# Side-chain replacements in a minibinder against a Streptomyces ANTAR domain-containing protein

Target, the ANTAR domain-containing protein: MTTQRHRQDPTRSAEPVADGEVAAELKRLRQENAQLHHALHSRPVIDQARGMIMAVGRCTPEQAWDVLVTVSQHSNTRLRLVAQQLVATTAGHSLPAPIRRALAHSLRIRHRP

Starting minibinder, 67 residues: SPESRLTREQALLALAYIKEQMRKVKAGESELPEYFTEEVWRKAFALLYQFAPPELQERVRRAAEAA

Co-folded model of the target and the binder:
């Protein structure tokens, strides 16, 4: 199954230990790259929701946090669940009406030209 | 209802803001914490789509696809 990975120069075949060390290093780098990529995609849902609110409200990260807290309080919904509902819009879900109403209110109050 | 949506001006400003933030991240010019990545800003188009006036929703959708 692994018979034709790449061409070999006959003169290079004299370094089997160096080839083994390179292969091991490539494997480590690929694993590290996959772990880093996974960490970026699993970034906490609250941080993702803050970025979404920052964009729509054109505000700071701190102001977006305040918006999340306010929406949570006024929609009677736990903060993490509010953030999950915001992120779910990327998959085509509509915001639940209480969350949409609270967010619209917060955006109207603080939106700057 | 109209009160549950951004005005045309607000939506256009938000759209421009998302594009500029993505540009800054790509160029290494962002002053925001590193975890505010291009992918985070790309998600913002979806929320803007839900709050944009109907006449701007197609423009927001197309911007998201081009990003």
């Amino acid at each position: 199954m692994t018979t034709q990975r790449h061409r070999q120069d006959p003169t290079r075949s004299a370094e089997p230990v160096a080839d083994g060390e390179v292969a091991a290093e490539l494997k480590r780098l690929r694993q590290e790259n996959a772990q880093l990529h996974h960490a970026l995609h699993s970034r906490p849902v609250i941080d993702q929701a803050r970025g979404m609110i920052m964009a729509v409200g054109r505000c700071t990260p701190e102001q977006a946090w305040d918006v999340l807290v306010t929406v949570s309080q006024h929609s009677n919904t736990r903060l993490r669940l509010v953030a999950q509902q915001l992120v779910a819009t990327t998959a085509g879900h509509s915001l639940p009406a209480p969350i949409r109403r609270a967010l619209a209110h917060s955006l109207r109050i603080r939106h700057r030209p | 209802s109209p009160e549950s949506r951004l005005t045309r001006e607000q939506a256009l400003l938000a759209l421009a803001y998302i594009k500029e933030q993505m540009r800054k991240v790509k160029a290494g010019e962002s002053e925001l914490p590193e975890y505010f990545t291009e992918e985070v800003w790309r998600k913002a188009f979806a929320l803007l789509y839900q709050f944009a006036p109907p006449e701007l929703q197609e423009r927001v959708r197309r911007a998201a696809e081009a990003a």

The site included a largely nonpolar helical patch of the target, formed by Gly51, Met52, Met54, Ala55 and Val56, with Arg58 on the following loop. It continued past Thr89 and Thr90 to a helical stretch bearing Leu103, Leu107 and several arginines. The binder met it with two helices and nearby loops.

All structures and outcomes here were computed, not measured. Each candidate was compared with the parent sequence, meaning the best design at that point.

## A44L

Binder Ala44, in helix 2, lightly brushed target Gly51, Met52, Ala55 and Val56. Against the target, the A44L variant was predicted to perform far worse than the parent sequence. It could not be placed reliably, which suggested too little room for leucine.

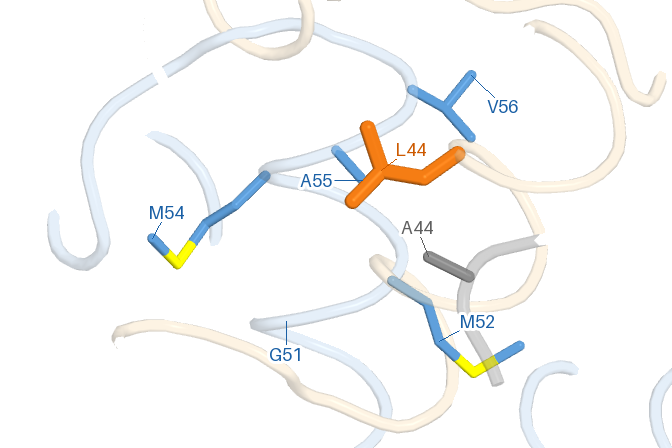
A44L laid onto the parent's pose, with the old side chain gray, the new one orange, and target Gly51, Met52, Ala55 and Val56 blue. Here and below, any dashes link polar atoms that lie close in one sampled model; the text follows the consensus of the predictions, so the two can differ.

## S4K

Binder Ser4, in the N-terminal loop, hydrogen-bonded through its backbone to target Arg100. The prediction for S4K was a large impairment. Lysine lay against target Arg108, the binder shifted, and contacts with target Asp47, Gly51 and Met54 disappeared. Added positive charge may have suited this arginine-rich region poorly.

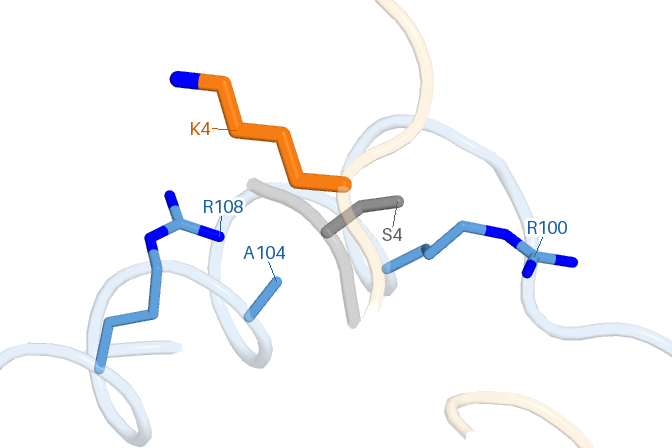
S4K beside target Arg100, Ala104 and Arg108.

## L13Y

Binder Leu13, in helix 1, rested against target Arg58. The L13Y variant showed greatly reduced predicted binding. No dependable arrangement of the complex emerged, leaving no contacts to explain the loss.

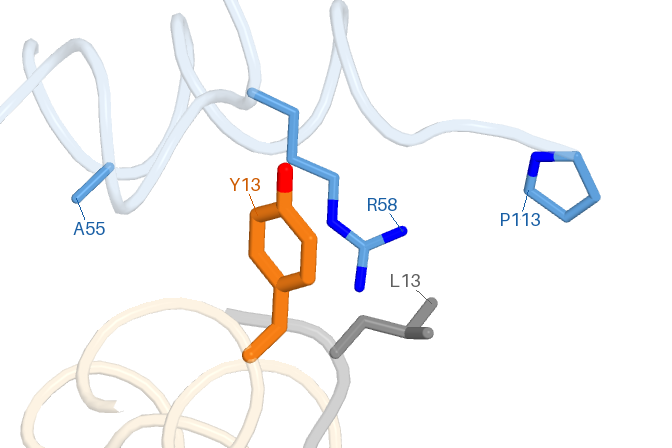
L13Y with target Ala55, Arg58 and Pro113.

## Q10Y

Binder Gln10, in helix 1, contacted target His111. The Q10Y candidate was expected to perform far worse than the parent sequence. Tyrosine instead met target Gly57 and hydrogen-bonded to the backbone there and at Val56. Those bonds apparently did not compensate for exchanging a flexible amide for a bulky ring.

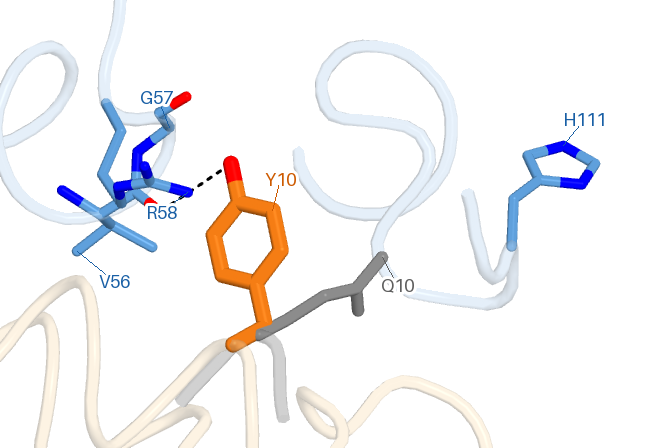
Q10Y near target Val56, Gly57 and His111.

## A46N

Binder Ala46, in helix 2, sat against target Thr89 and Thr90. For A46N, the computed result was a severe impairment. Asparagine kept only Thr90, and binder Leu32 and Trp41 lost contacts elsewhere, although Ala44 gained one. The larger, polar side chain probably fitted this spot poorly.

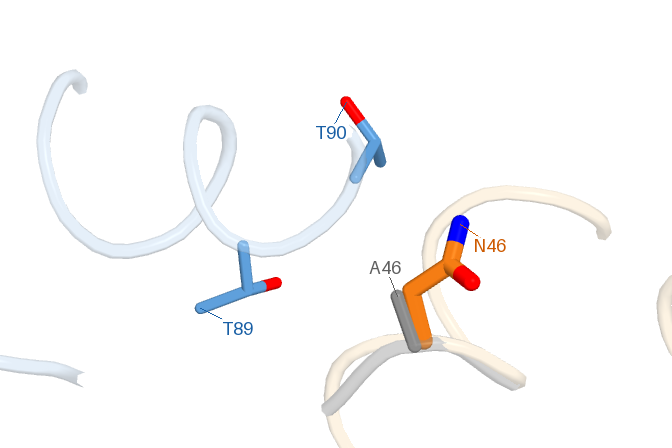
A46N beside target Thr89 and Thr90.

## F51L

Binder Phe51, in helix 2, lay among target Leu95, Arg100, Leu103, Ala104 and Leu107. The F51L variant showed improved predicted binding and replaced the starting design as the parent sequence.

Leucine retained only Leu103 and Ala104, and some binder contacts with target Met54 and Ala55 were lost. However, binder Ser4, Arg5 and Leu6 now reached target Arg101, Arg100 and Leu107, respectively. A smaller hydrophobic residue may have let the N-terminal loop settle closer.

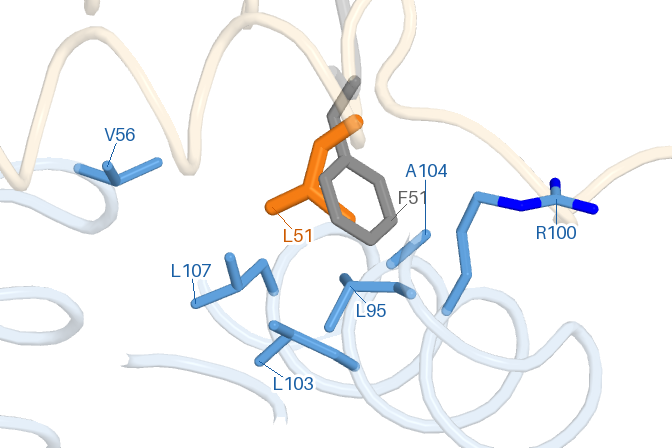
F51L among target Leu95, Arg100, Leu103, Ala104 and Leu107.

## T37N

Binder Thr37, in the loop between the helices, had no persistent target contact. In the model, the T37N variant performed on par with the parent sequence and was not kept. Asparagine only grazed target Arg43, probably too lightly to matter.

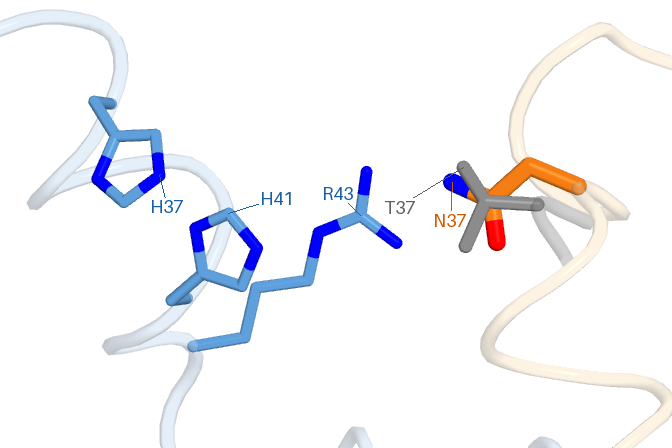
T37N with target His37, His41 and Arg43.

## E34Y

Binder Glu34, in the same loop, also lacked a regular partner on the target. E34Y was a predicted wash and was set aside. Tyrosine found no partner either, so its ring presumably added little buried surface.

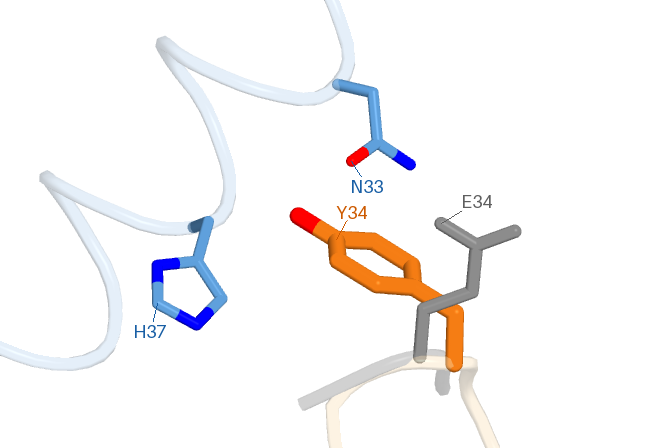
E34Y with target Asn33 and His37.

## E3N

Binder Glu3, in the N-terminal loop, skimmed target Arg101, Ala104, His105 and Arg108. The E3N variant showed essentially unchanged computed binding, so glutamate stayed. Asparagine made the same faint contacts, suggesting that the negative charge had contributed little despite the nearby arginines.

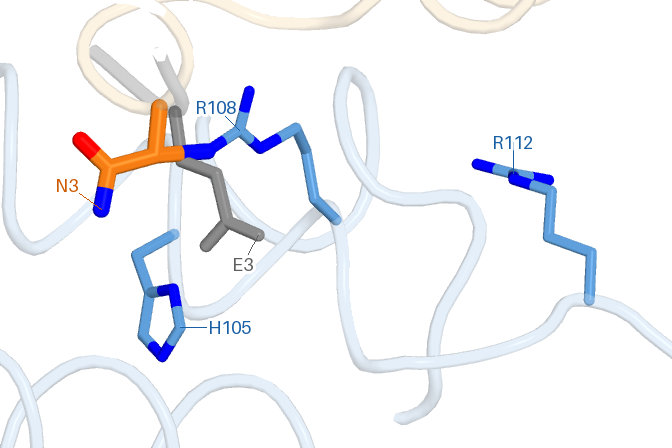
E3N near target His105, Arg108 and Arg112.

## E34M

This replacement put methionine in place of the binder's unengaged loop residue Glu34. The candidate was predicted to perform about as well as the parent sequence, which was retained. Methionine made no lasting target contact, consistent with a side chain outside the interface.

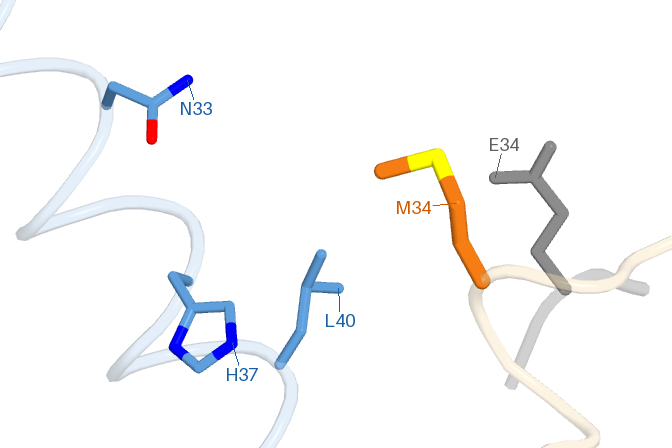
E34M with target Asn33, His37 and Leu40.

## Y17R

Binder Tyr17, in helix 1, leaned on target Arg58. The modelled effect of Y17R was a large impairment. Arginine hydrogen-bonded to the backbone of target Ala55 but brought its positive charge against Arg58, while binder Ile18 lost touch with target Val56. Repulsion likely outweighed the new bond.

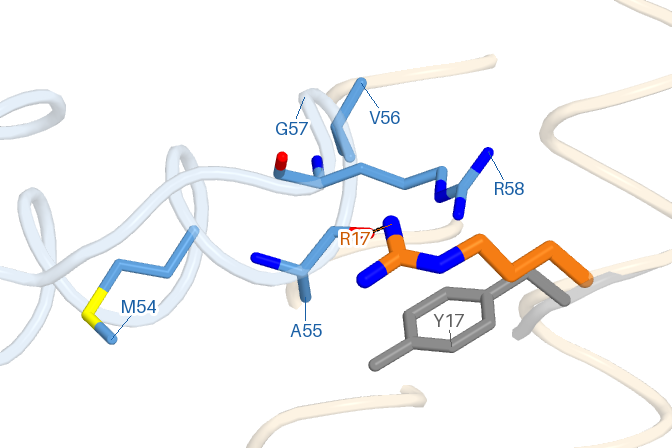
Y17R beside target Ala55, Val56 and Arg58.

## L51I

Binder Leu51, in helix 2, contacted target Leu103 and Ala104. The L51I variant showed little change in predicted binding, and leucine stayed. Isoleucine kept only Leu103, suggesting that an aliphatic group of this size mattered more than its branching.

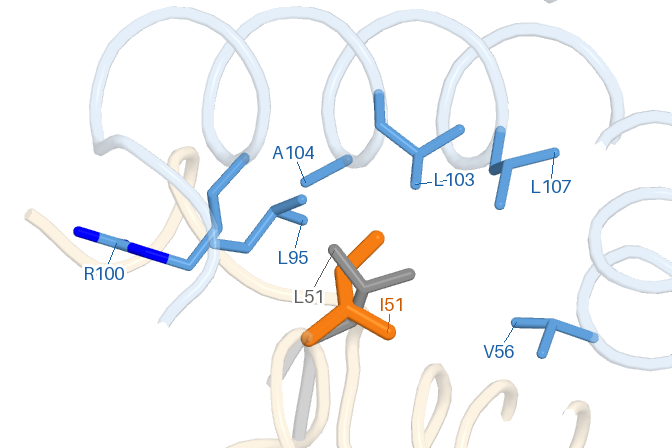
L51I among target Leu95, Leu103, Ala104 and Leu107.

## W41D

Binder Trp41, in helix 2, rested on target Ala55. Against the target, the W41D variant was computed to perform far worse than the parent sequence. Its placement was uncertain, but putting a charged carboxylate beside a nonpolar patch was a plausible cause of the loss.

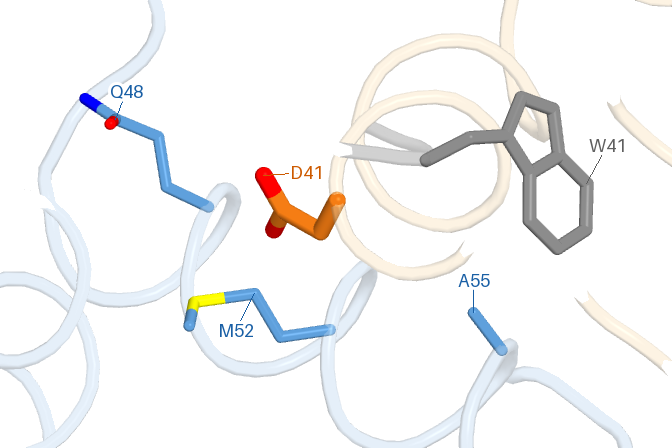
W41D laid onto the parent's pose, with target Gln48, Met52 and Ala55.

## K43G

Binder Lys43, in helix 2, hydrogen-bonded to target Gln48 and lay along Met52 and Thr90. K43G was a predicted improvement and joined F51L in the parent sequence.

Glycine scarcely reached Met52 and Thr90, and binder Ala46 lost its contact with target Thr90. These changes did not explain the gain, particularly as glycine usually destabilizes helices. Lysine may have been crowded or costly to bury.

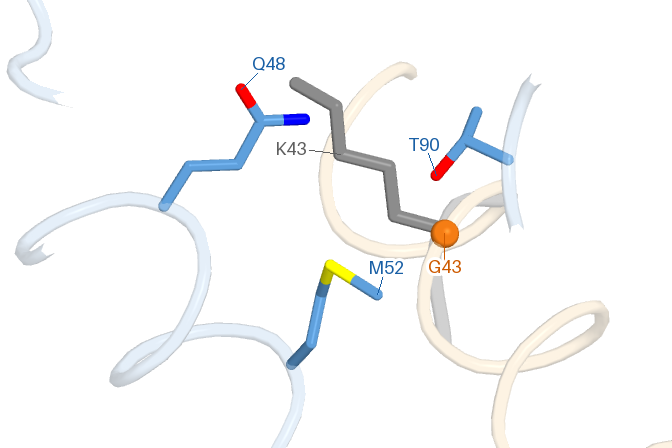
K43G beside target Gln48, Met52 and Thr90.

## A46L

Binder Ala46, in helix 2, now touched only target Thr89. The A46L variant showed reduced predicted binding and was dropped. Leucine reached both Thr89 and Thr90, binder Leu47 met target Leu86, and binder Gln50 bonded to the backbone of target His93. Despite those additions, this result and A46N together suggested a preference for a small residue.

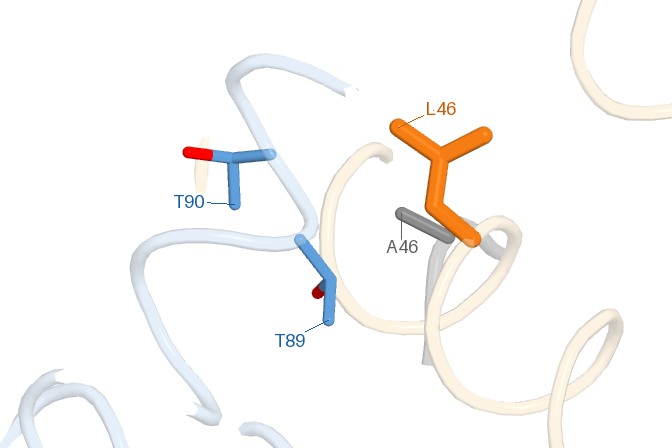
A46L beside target Thr89 and Thr90.

## W41L

Binder Trp41, in helix 2, still lay against target Ala55. The W41L candidate was predicted to outperform the parent sequence and was carried forward.

Leucine made only slight contact with Ala55. Elsewhere, binder Phe36 met target Ala55, binder Val40 met target Met52, and the backbone of binder Glu34 hydrogen-bonded to target Arg43. Unlike aspartate, leucine reduced bulk while staying nonpolar, perhaps allowing its neighbors to approach the target.

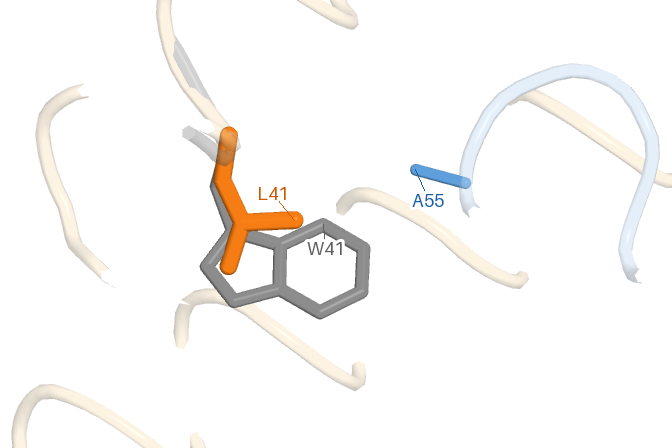
W41L beside target Ala55.

## L13F

Binder Leu13, in helix 1, still contacted target Arg58. L13F came out as a computed wash and was not adopted. Phenylalanine preserved that contact, although hydrogen bonds from binder Glu34 to target Arg43 and binder Gln50 to target His93 disappeared. Tolerance of this ring pointed to the hydroxyl as tyrosine's problem, though the two candidates had different parents.

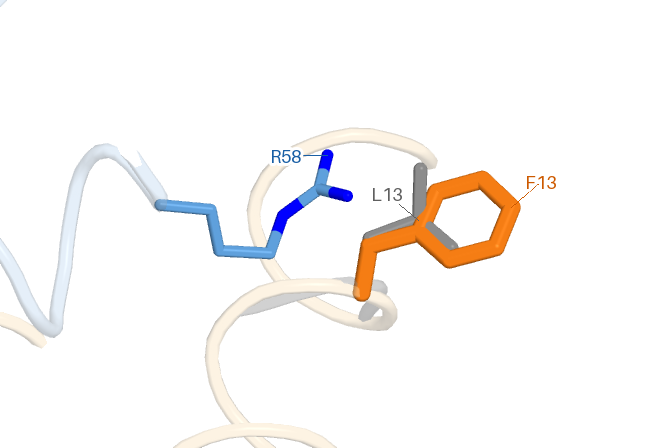
L13F beside target Arg58.

## L32N

Binder Leu32, in the loop between the helices, by now only brushed target Met54. The L32N variant showed about the same predicted binding, and the parent sequence stood. Asparagine touched Met54 just as lightly, which probably made its polarity unimportant.

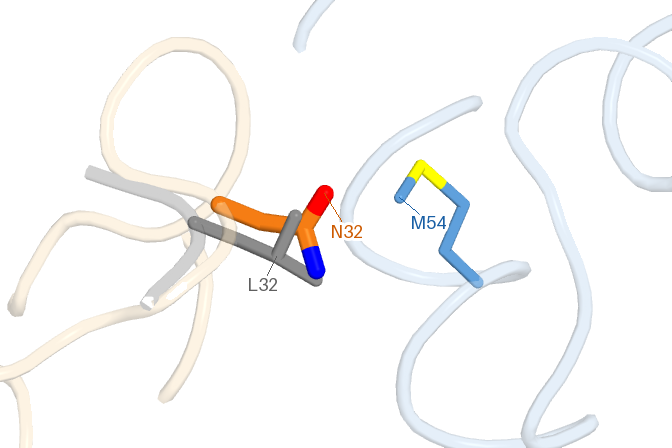
L32N beside target Met54.

## F51L+K43G+W41L

The best design combined these three replacements. It had a confidently modelled interface and was predicted to bind far better than the start.

Final sequence: SPESRLTREQALLALAYIKEQMRKVKAGESELPEYFTEEVLRGAFALLYQLAPPELQERVRRAAEAA

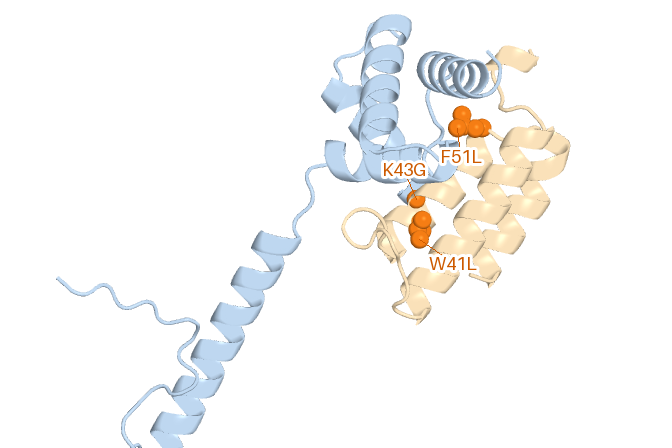
The whole final complex, with the target pale blue, the binder pale orange, and the replacements F51L+K43G+W41L as orange spheres.

## What this target wanted from a binder

The predictions favored a nonpolar core, with binder Ile18, Phe36, Val40, Leu47 and Leu48 covering the target patch from Gly51 to Val56. Around it, binder Ser4 hydrogen-bonded to target Arg100, Gln10 to the target backbone at Leu107, and Gln50 to the target backbone at His93 and Leu95. The roles of that core and Gln50 rested on modelled contacts alone, since none of those residues was replaced.

Along binder helix 2, the predictions favored modest size: alanine at 44 and 46, glycine over lysine at 43, leucine at 41, and leucine or isoleucine at 51. Facing target Arg58, they favored tyrosine at 17 and leucine or phenylalanine at 13. Binder positions 3, 32, 34 and 37 were indifferent to the replacements tried.

The predictions argued against positive charge at 4 or 17, aspartate at 41, tyrosine at 10 or 13, and added bulk at 44 or 46, even where a replacement brought new contacts.